Mutating a minibinder against a GNAT acetyltransferase

The target is an acetyltransferase (GNAT) family protein from Bacillota, possibly a single domain of it. Its site offers two strands for backbone pairing, a helix with charged and nonpolar side chains, and a hydrophobic patch bordered by charges.

Target sequence: MIIQYDLRKKEEYREVENLVRESFWNVYRPGCSEHYVIHVLRDDPAFIKELDFVMEKDGKLIGQNIFMKTIIEADDGRTIDVLTMGPIGITPELKRQGYGKAILDYSLEKAAEMGFAAVLFEGNIGFLWTQRLWLCKQVRNQIP

Starting binder: PNYKRYLFKFSILNEDGEVLFYLYVVVFRNNPEDLSDEEEEELIKIFRKEAKKIVKKYKKRLQ

Modelled complex:
């Protein structure tokens, strides 16, 4: 078994978008829009082309991940450059087998190597609770 | 690696206490020292404020 990571090539755009469509189809709602989201985001000025990843198993595309740059403002008026991440797509046949964690770990390592301070993402990703190297802080924010 | 990862998880709830979504934040630190309690508290305030902005955006889309 050979797992490889690379940057997404132009020739892979449609195949990657199809993988994302299959990954998210009927997961959160009937149908999905995540494949359309990654389709439009690659031309956004905030898109980070150097963090546009594909993951292959034995030469077959099985996963993908993307990042966008954004700015958050601290209370003292400082601006902080951070990344938003995702969606992470994993081929349905290989879901819940550790491949999502694998591309997440790889992606975060590459983001750290480029010098970004933080990565934000939304979801209900249970596997993050099992990582021994991460400090996990659970914060509850009740919004009316 | 020359960095540590700190994971923050924010649960965004509705009025009934049900989770609408989670916001995850991974913070990288490039020094050998652990994140101090003071630094951690400051980061929590910053990211809680950001989580509130995200909720406001979602509420606007649903209207």
């Amino acid at each position: 078994m050979i797992i490889q990571y690379d940057l997404r090539k132009k020739e892979e755009y449609r195949e990657v978008e199809n993988l994302v469509r299959e990954s998210f189809w009927n997961v959160y709602r009937p149908g999905c829009s995540e494949h359309y989201v990654i389709h439009v985001l690659r031309d956004d000025p905030a898109f980070i082309k150097e963090l546009d990843f594909v993951m292959e198993k034995d030469g077959k595309l099985i996963g993908q991940n993307i990042f966008m740059k954004t700015i958050i403002e601290a209370d003292d008026g400082r601006t902080i450059d951070v990344l938003t991440m995702g969606p992470i797509g994993i081929t349905p046949e290989l879901k819940r087998q550790g491949y999502g964690k694998a591309i997440l770990d790889y992606s975060l390592e590459k983001a750290a190597e480029m010098g970004f301070a933080a990565v934000l993402f939304e979801g209900n990703i249970g596997f993050l609770w099992t990582q021994r190297l991460w400090l996990c802080k659970q914060v509850r924010n009740q919004i009316p | 690696p020359n960095y540590k990862r700190y994971l923050f998880k924010f649960s965004i709830l509705n009025e009934d206490g049900e989770v609408l979504f989670y916001l995850y934040v991974v913070v990288f630190r490039n020094n050998p020292e652990d994140l101090s309690d003071e630094e951690e508290e400051e980061l929590i305030k910053i990211f809680r404020k950001e989580a509130k902005k995200i909720v406001k955006k979602y509420k606007k889309r649903l209207q």

The binder has 63 residues, and every residue numbered 70 or above below is the target's. Initially, the binder's first strand pairs with target L135 to N141, its second runs along A117 to G123, and its helix covers I72 and A74. All structures and outcomes here are computer predictions, not laboratory measurements. Each candidate is built from and compared with the running best, beginning with the starting binder.

Problem 1: Is it true that F10L and E40T would leave binding unaffected?

Solution: No, predicted binding rises. In the first strand, L10 rests against target V139 as phenylalanine did. In the helix, neutral T40 still touches target K137 but gives up glutamate's salt bridge. Elsewhere, binder N14 gains a backbone hydrogen bond to Q142, and K49 switches its salt bridge from D75 to E73. These contacts do not clearly explain the gain. Both mutations enter the running best.

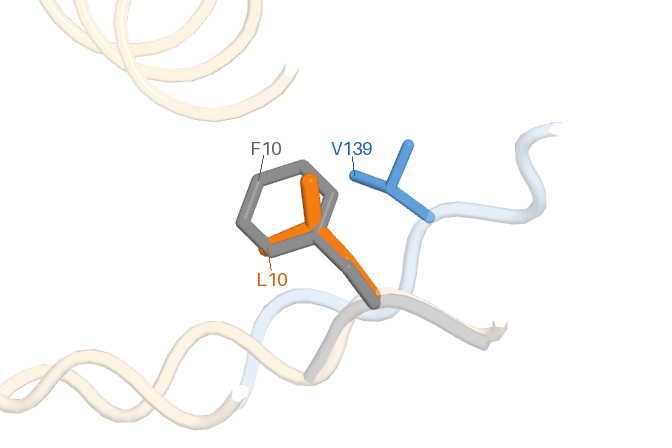
F10L beside target V139, with the old side chain gray, the new one orange and the target residue blue. The close-ups each come from a single predicted structure, whose polar contacts are dashed; the text goes by what most predictions agree on, which may be fewer bonds.

Problem 2: Do Y24W and Y58H strengthen binding to the target?

Solution: No, predicted binding stays about the same. In the second strand, W24 loses tyrosine's packing against target G123, N124 and I125 but still pairs with F121. In the helix, H58 preserves the hydrogen bond to target E122. The surviving bonds may be enough. Neither mutation is kept.

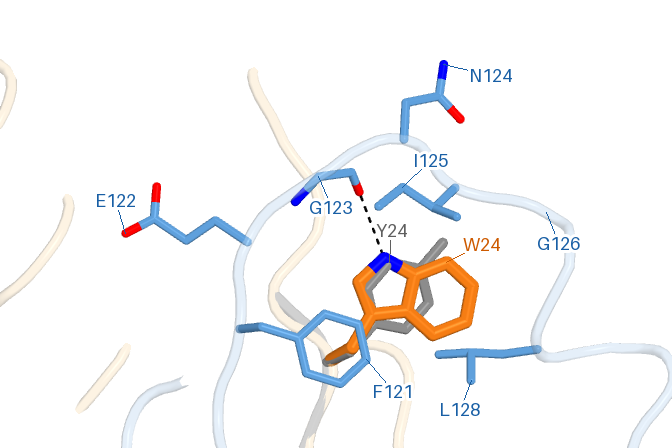
Y24W near target F121, G123, N124 and I125.

Problem 3: Gain, loss or no change from Y6D, I44M and K45R?

Solution: Essentially no change is predicted. Strand position 6 lets go of target L135, while helix positions 44 and 45 lose V139 and a salt bridge to D75. The binder shifts, and new contacts, including a salt bridge from its E39 to target R78, may compensate. The running best stands.

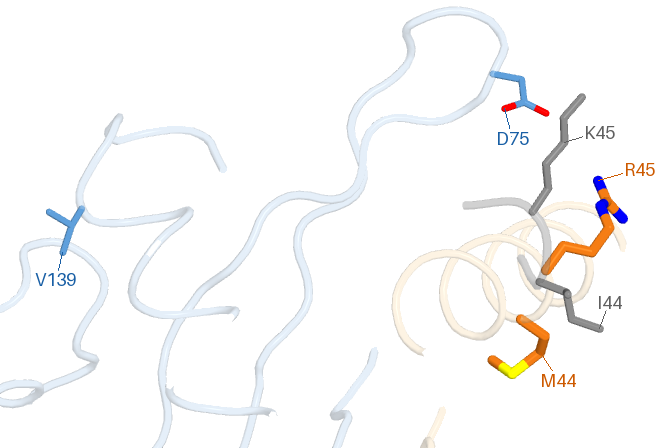
K45R and I44M with target D75 and V139.

Problem 4: Is the candidate with Y3M, L23F and T40I going to bind worse?

Solution: Yes, far worse in the prediction. Beforehand, strand residue Y3 lies against target A112, L23 grazes F121 and E122, and helical T40 touches K137. The candidate cannot be placed reliably on the target, so the cause is unclear. It is discarded.

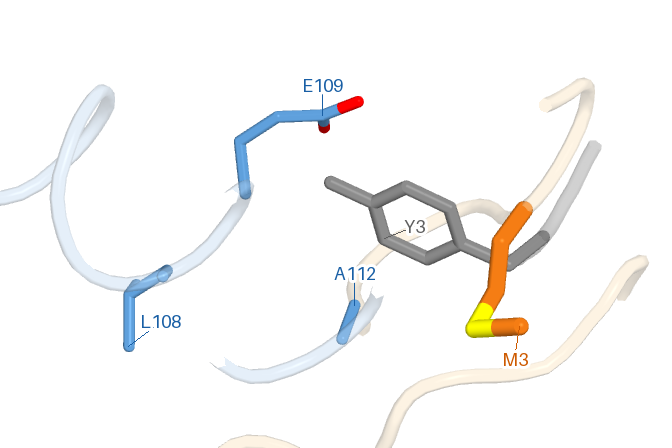
Y3M near target L108, E109 and A112.

Problem 5: Is it true that R5H, F28Y and F47M would leave binding unaffected?

Solution: No, predicted binding drops sharply, and no dependable complex emerges. Binder R5 makes a salt bridge with target D105, F28 nestles among L108, A112 and V119, and F47 covers I72. Shorter, mostly neutral histidine probably cannot keep that bridge, and tyrosine's hydroxyl may suit the nonpolar pocket poorly. None of the three is kept.

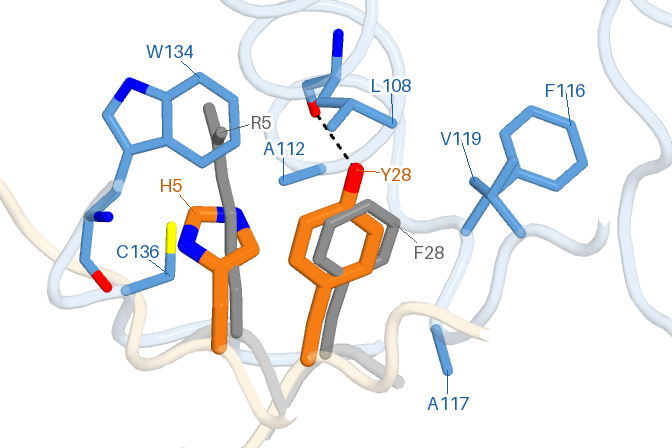
F28Y and R5H with target L108, A112, V119 and W134.

Problem 6: Do P1S, N2K and Y3F strengthen binding?

Solution: Yes, they strengthen predicted binding. At the start of the first strand, F3 contacts E109, A112 and E113 on the target helix, where tyrosine reached only A112. S1 brushes E109, and K2 has no lasting partner. The binder shifts, and its D37 gains a salt bridge to target R140. Losing the hydroxyl may help the ring settle, although that change is not tested alone. All three join the running best.

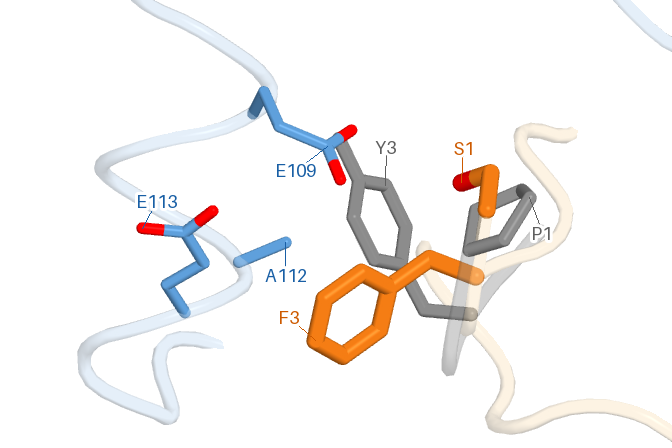
Y3F and P1S beside target E109, A112 and E113, with the old binder overlaid on the new pose.

Problem 7: Gain, loss or no change from F8Y, F21I and E50P?

Solution: A large predicted loss, with no trustworthy placement. In the running best, strand residue F8 skims target V139, F21 meets N124, and E50 leans on I72. Proline lacks the backbone hydrogen that a helix needs, making E50P a plausible culprit. The candidate is dropped.

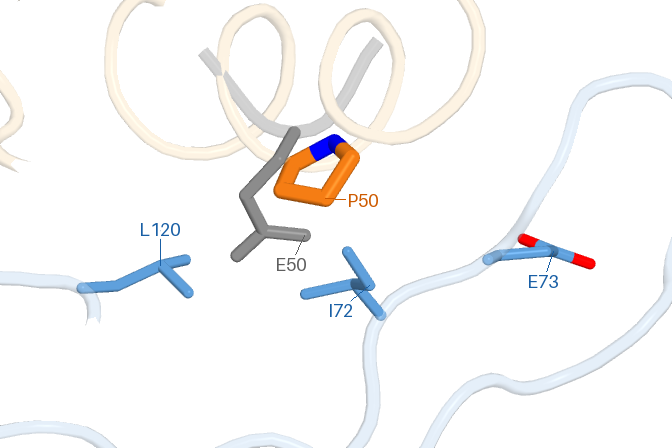
E50P near target I72, E73 and L120, with the candidate overlaid on the earlier pose.

Problem 8: Is the candidate with I12W, T40E, E50M and L62H going to bind worse?

Solution: Yes, it is expected to bind far worse. In the helix, M50 adds target L120 to its I72 contact, but binder F47 loses I72, and H62 gives up leucine's packing against target W129. W12 and E40 find no stable partners, and the bridge from D37 to target R140 disappears. The losses seem to outweigh the extra packing, and nothing is kept.

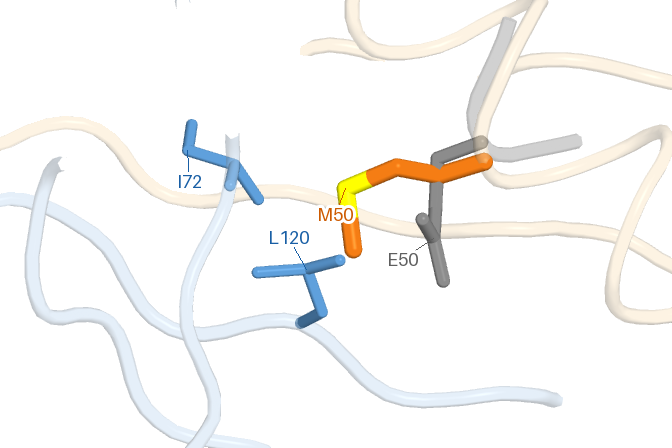
E50M with target I72 and L120.

Problem 9: Is it true that I12F, E15D, Y22F and L23Y would leave binding unaffected?

Solution: No, computed binding falls steeply. Yet both strands gain contacts: F12 reaches target N141 and I143, and Y23 lies across L120 to E122. F22 still pairs with G123, and loop position 15 stays peripheral. The binder moves and loses its bridge to R140, but the contacts do not explain so large a fall. The running best stays.

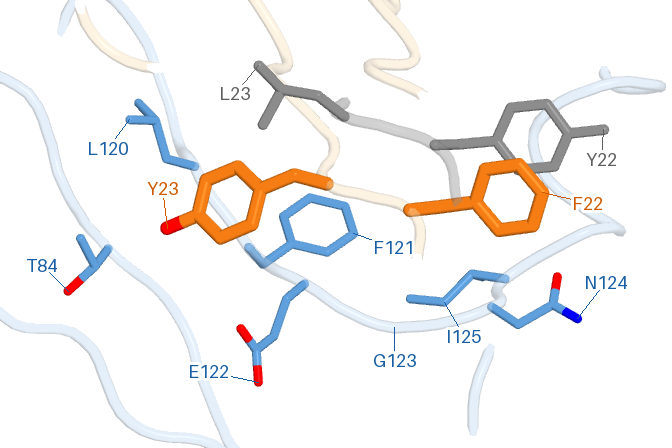
L23Y and Y22F along target L120 to I125.

Problem 10: Do F8P and N14W strengthen binding?

Solution: No, predicted binding gets much weaker, and the binder's position becomes uncertain. Both original residues make only glancing contact, F8 with target V139 and loop residue N14 with R132 and W134. Proline may distort the first strand's pairing, though bulky tryptophan could also contribute. Neither is carried forward.

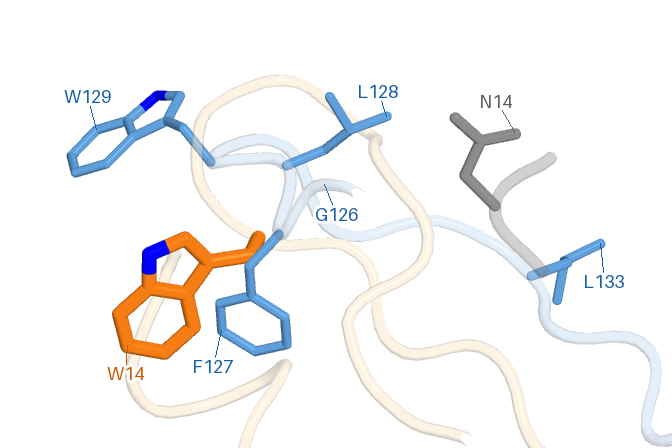
N14W near target G126 to W129 and L133, with the candidate overlaid on the earlier pose.

Problem 11: Gain, loss or no change from Y6W, L20N, I44Q and I46V?

Solution: A large computed loss, without a reliable complex. Strand residues Y6 and L20 originally contact target R140 and L128, while helical I44 meets Q138 and I46 covers I72 and A74. Making two nonpolar side chains polar and shortening a third may erode packing. All four are discarded.

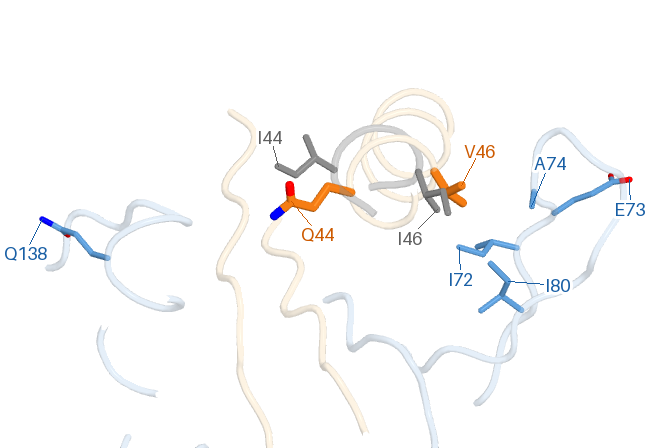
I46V and I44Q with target I72, A74 and Q138.

Problem 12: Is the candidate with F21N, T40Y, I46W and K59I going to bind worse?

Solution: Yes, modelled binding is far worse. W46 spreads over target T70, I72, V82 and L120, but the binder shifts and its F47 and E50 both lose I72. The large ring may displace its helix neighbours. N21 trades target N124 for G123, and Y40 and I59 hold no contact. The running best is unchanged.

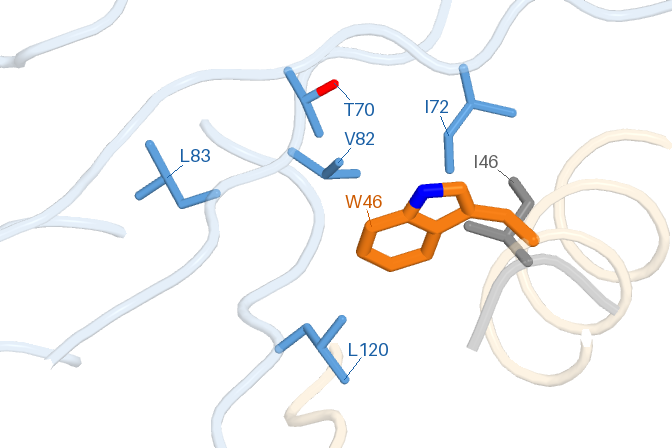
I46W among target T70, I72, V82 and L120, with the old binder overlaid on the new pose.

Problem 13: Is it true that S1P, F3Y, L10F and T40E would leave binding unaffected?

Solution: No, predicted binding drops. This restores the starting sequence except for K2. E40 recovers its salt bridge to target K137 and F10 its packing on V139, but Y3 loses E113, and D37 parts from R140 as the binder moves. K2 alone apparently cannot sustain the earlier gains. The reversions are not kept.

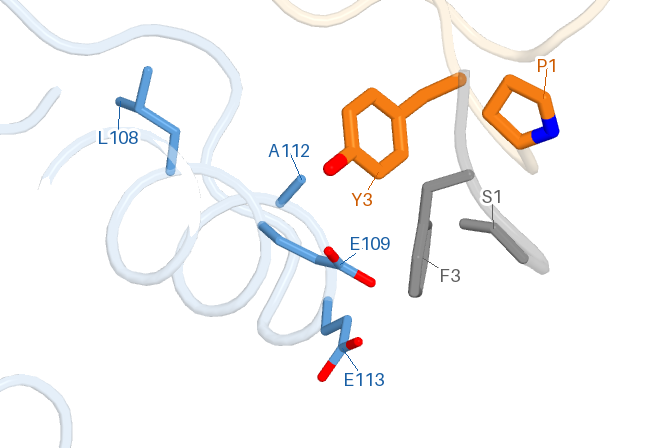
F3Y and S1P beside target E109, A112 and E113.

Problem 14: Do K4R, L10F, F21S and I44D strengthen binding?

Solution: Yes, predicted binding strengthens. The binder repositions, and two formerly marginal first-strand positions engage: R4 against target C136, and F10 against N141 and I143. S21 in the second strand exchanges packing on N124 for a hydrogen bond to E122. D44 in the helix exchanges packing on Q138 for a hydrogen bond to N141. These small polar side chains plausibly suit their polar partners, but credit belongs to the group. All four enter the running best.

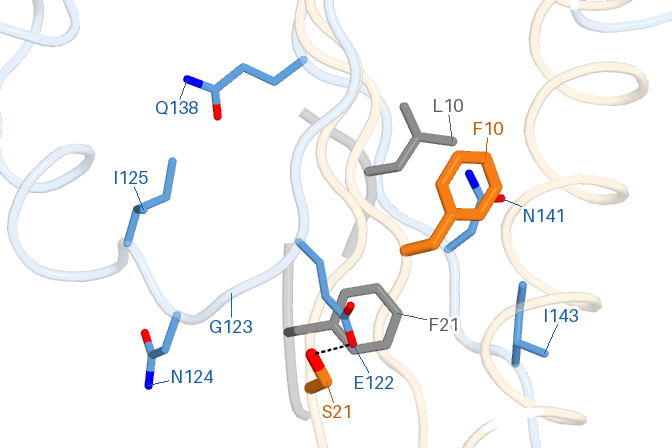
F21S and L10F with target E122, N124, N141 and I143.

Problem 15: Gain, loss or no change from R5K, S11T and I12L?

Solution: No real change is predicted. K5 loses target D105 and L108 but retains W134 and a salt bridge to E109. T11 keeps the backbone bonds to N141 and I143, and L12 still touches I143. Conserving charge and pairing probably cushions these first-strand swaps. The running best stands.

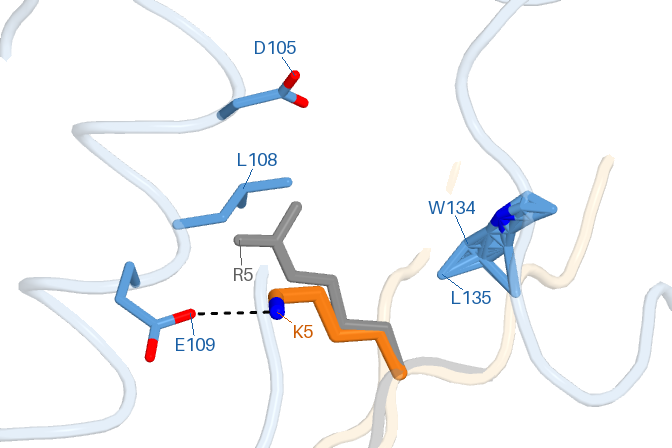
R5K with target D105, L108, E109 and W134.

Problem 16: Is the candidate with F3Y, S11P and T40E going to bind worse?

Solution: Yes, it is predicted to bind worse. P11 loses serine's backbone bonds to target N141 and I143, and binder L7 and K9 unpair from V139 as the pose changes. E40 loses threonine's hydrogen bond to K137. Y3 keeps phenylalanine's partners, so broken strand pairing seems a likelier cause. Nothing is kept.

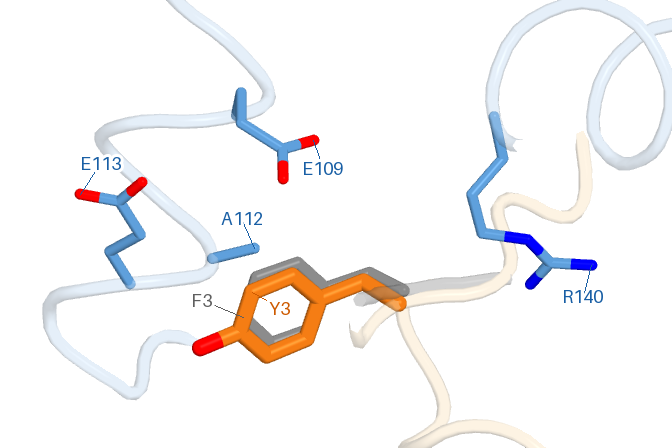
F3Y near target E109, A112, E113 and R140.

Problem 17: Is it true that Y6N and E42D would leave binding unaffected?

Solution: No, predicted binding drops greatly. In the first strand, N6 loses the ring's packing against target C136 and K137. In the helix, D42 loses the salt bridge to R78, perhaps because aspartate is too short. Either could matter, although candidate 3 tolerates losing Y6 in a different background. Both are discarded.

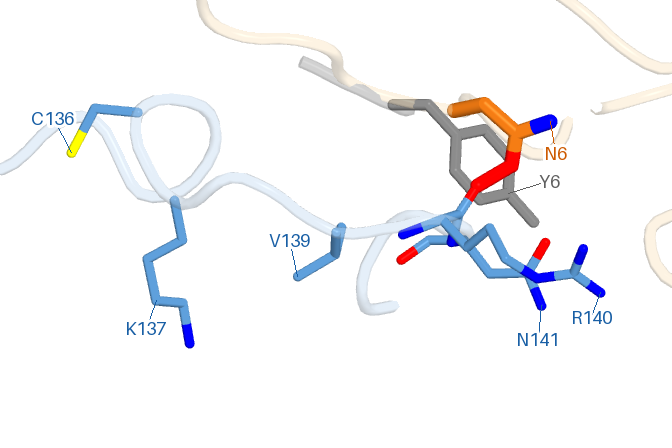
Y6N near target C136, K137 and V139.

The overall best is candidate 14, which has a confidently modelled interface and is predicted to bind far better than the start. It carries P1S, N2K, Y3F, K4R, F21S, E40T and I44D, with position 10 back to phenylalanine.

Final binder: SKFRRYLFKFSILNEDGEVLSYLYVVVFRNNPEDLSDEETEELDKIFRKEAKKIVKKYKKRLQ

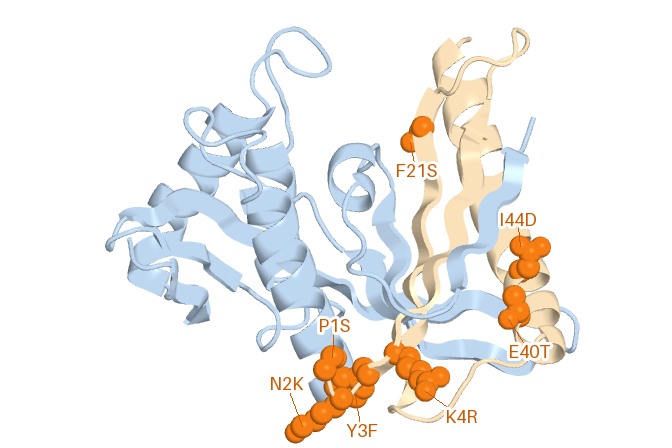
The final complex, with the target pale blue, the binder pale orange and side chains that differ from the start as orange spheres.

The predictions favor a binder that pairs with both target strands. Binder positions 7, 9, 11 and 13 bond to the backbone of K137 to I143, a register two residues along from the start, while 22, 24, 26 and 28 pair with A117 to G123.

Side-chain preferences are inferences, since the mutations come in groups. Against the target helix, the predictions favor phenylalanine at binder positions 3 and 28 and a positive charge at 5. Along the target strands, they favor rings at 6, 10 and 24, with the small hydrogen-bonding residues S21, T40 and D44 facing E122, K137 and N141. Around target I72 and R78, they favor nonpolar I46 and F47 and glutamate at 42. The changes to avoid, each seen only in candidates with weaker predicted binding, include proline within the first strand or helix, a return to glutamate at 40, and a larger or smaller side chain at 46.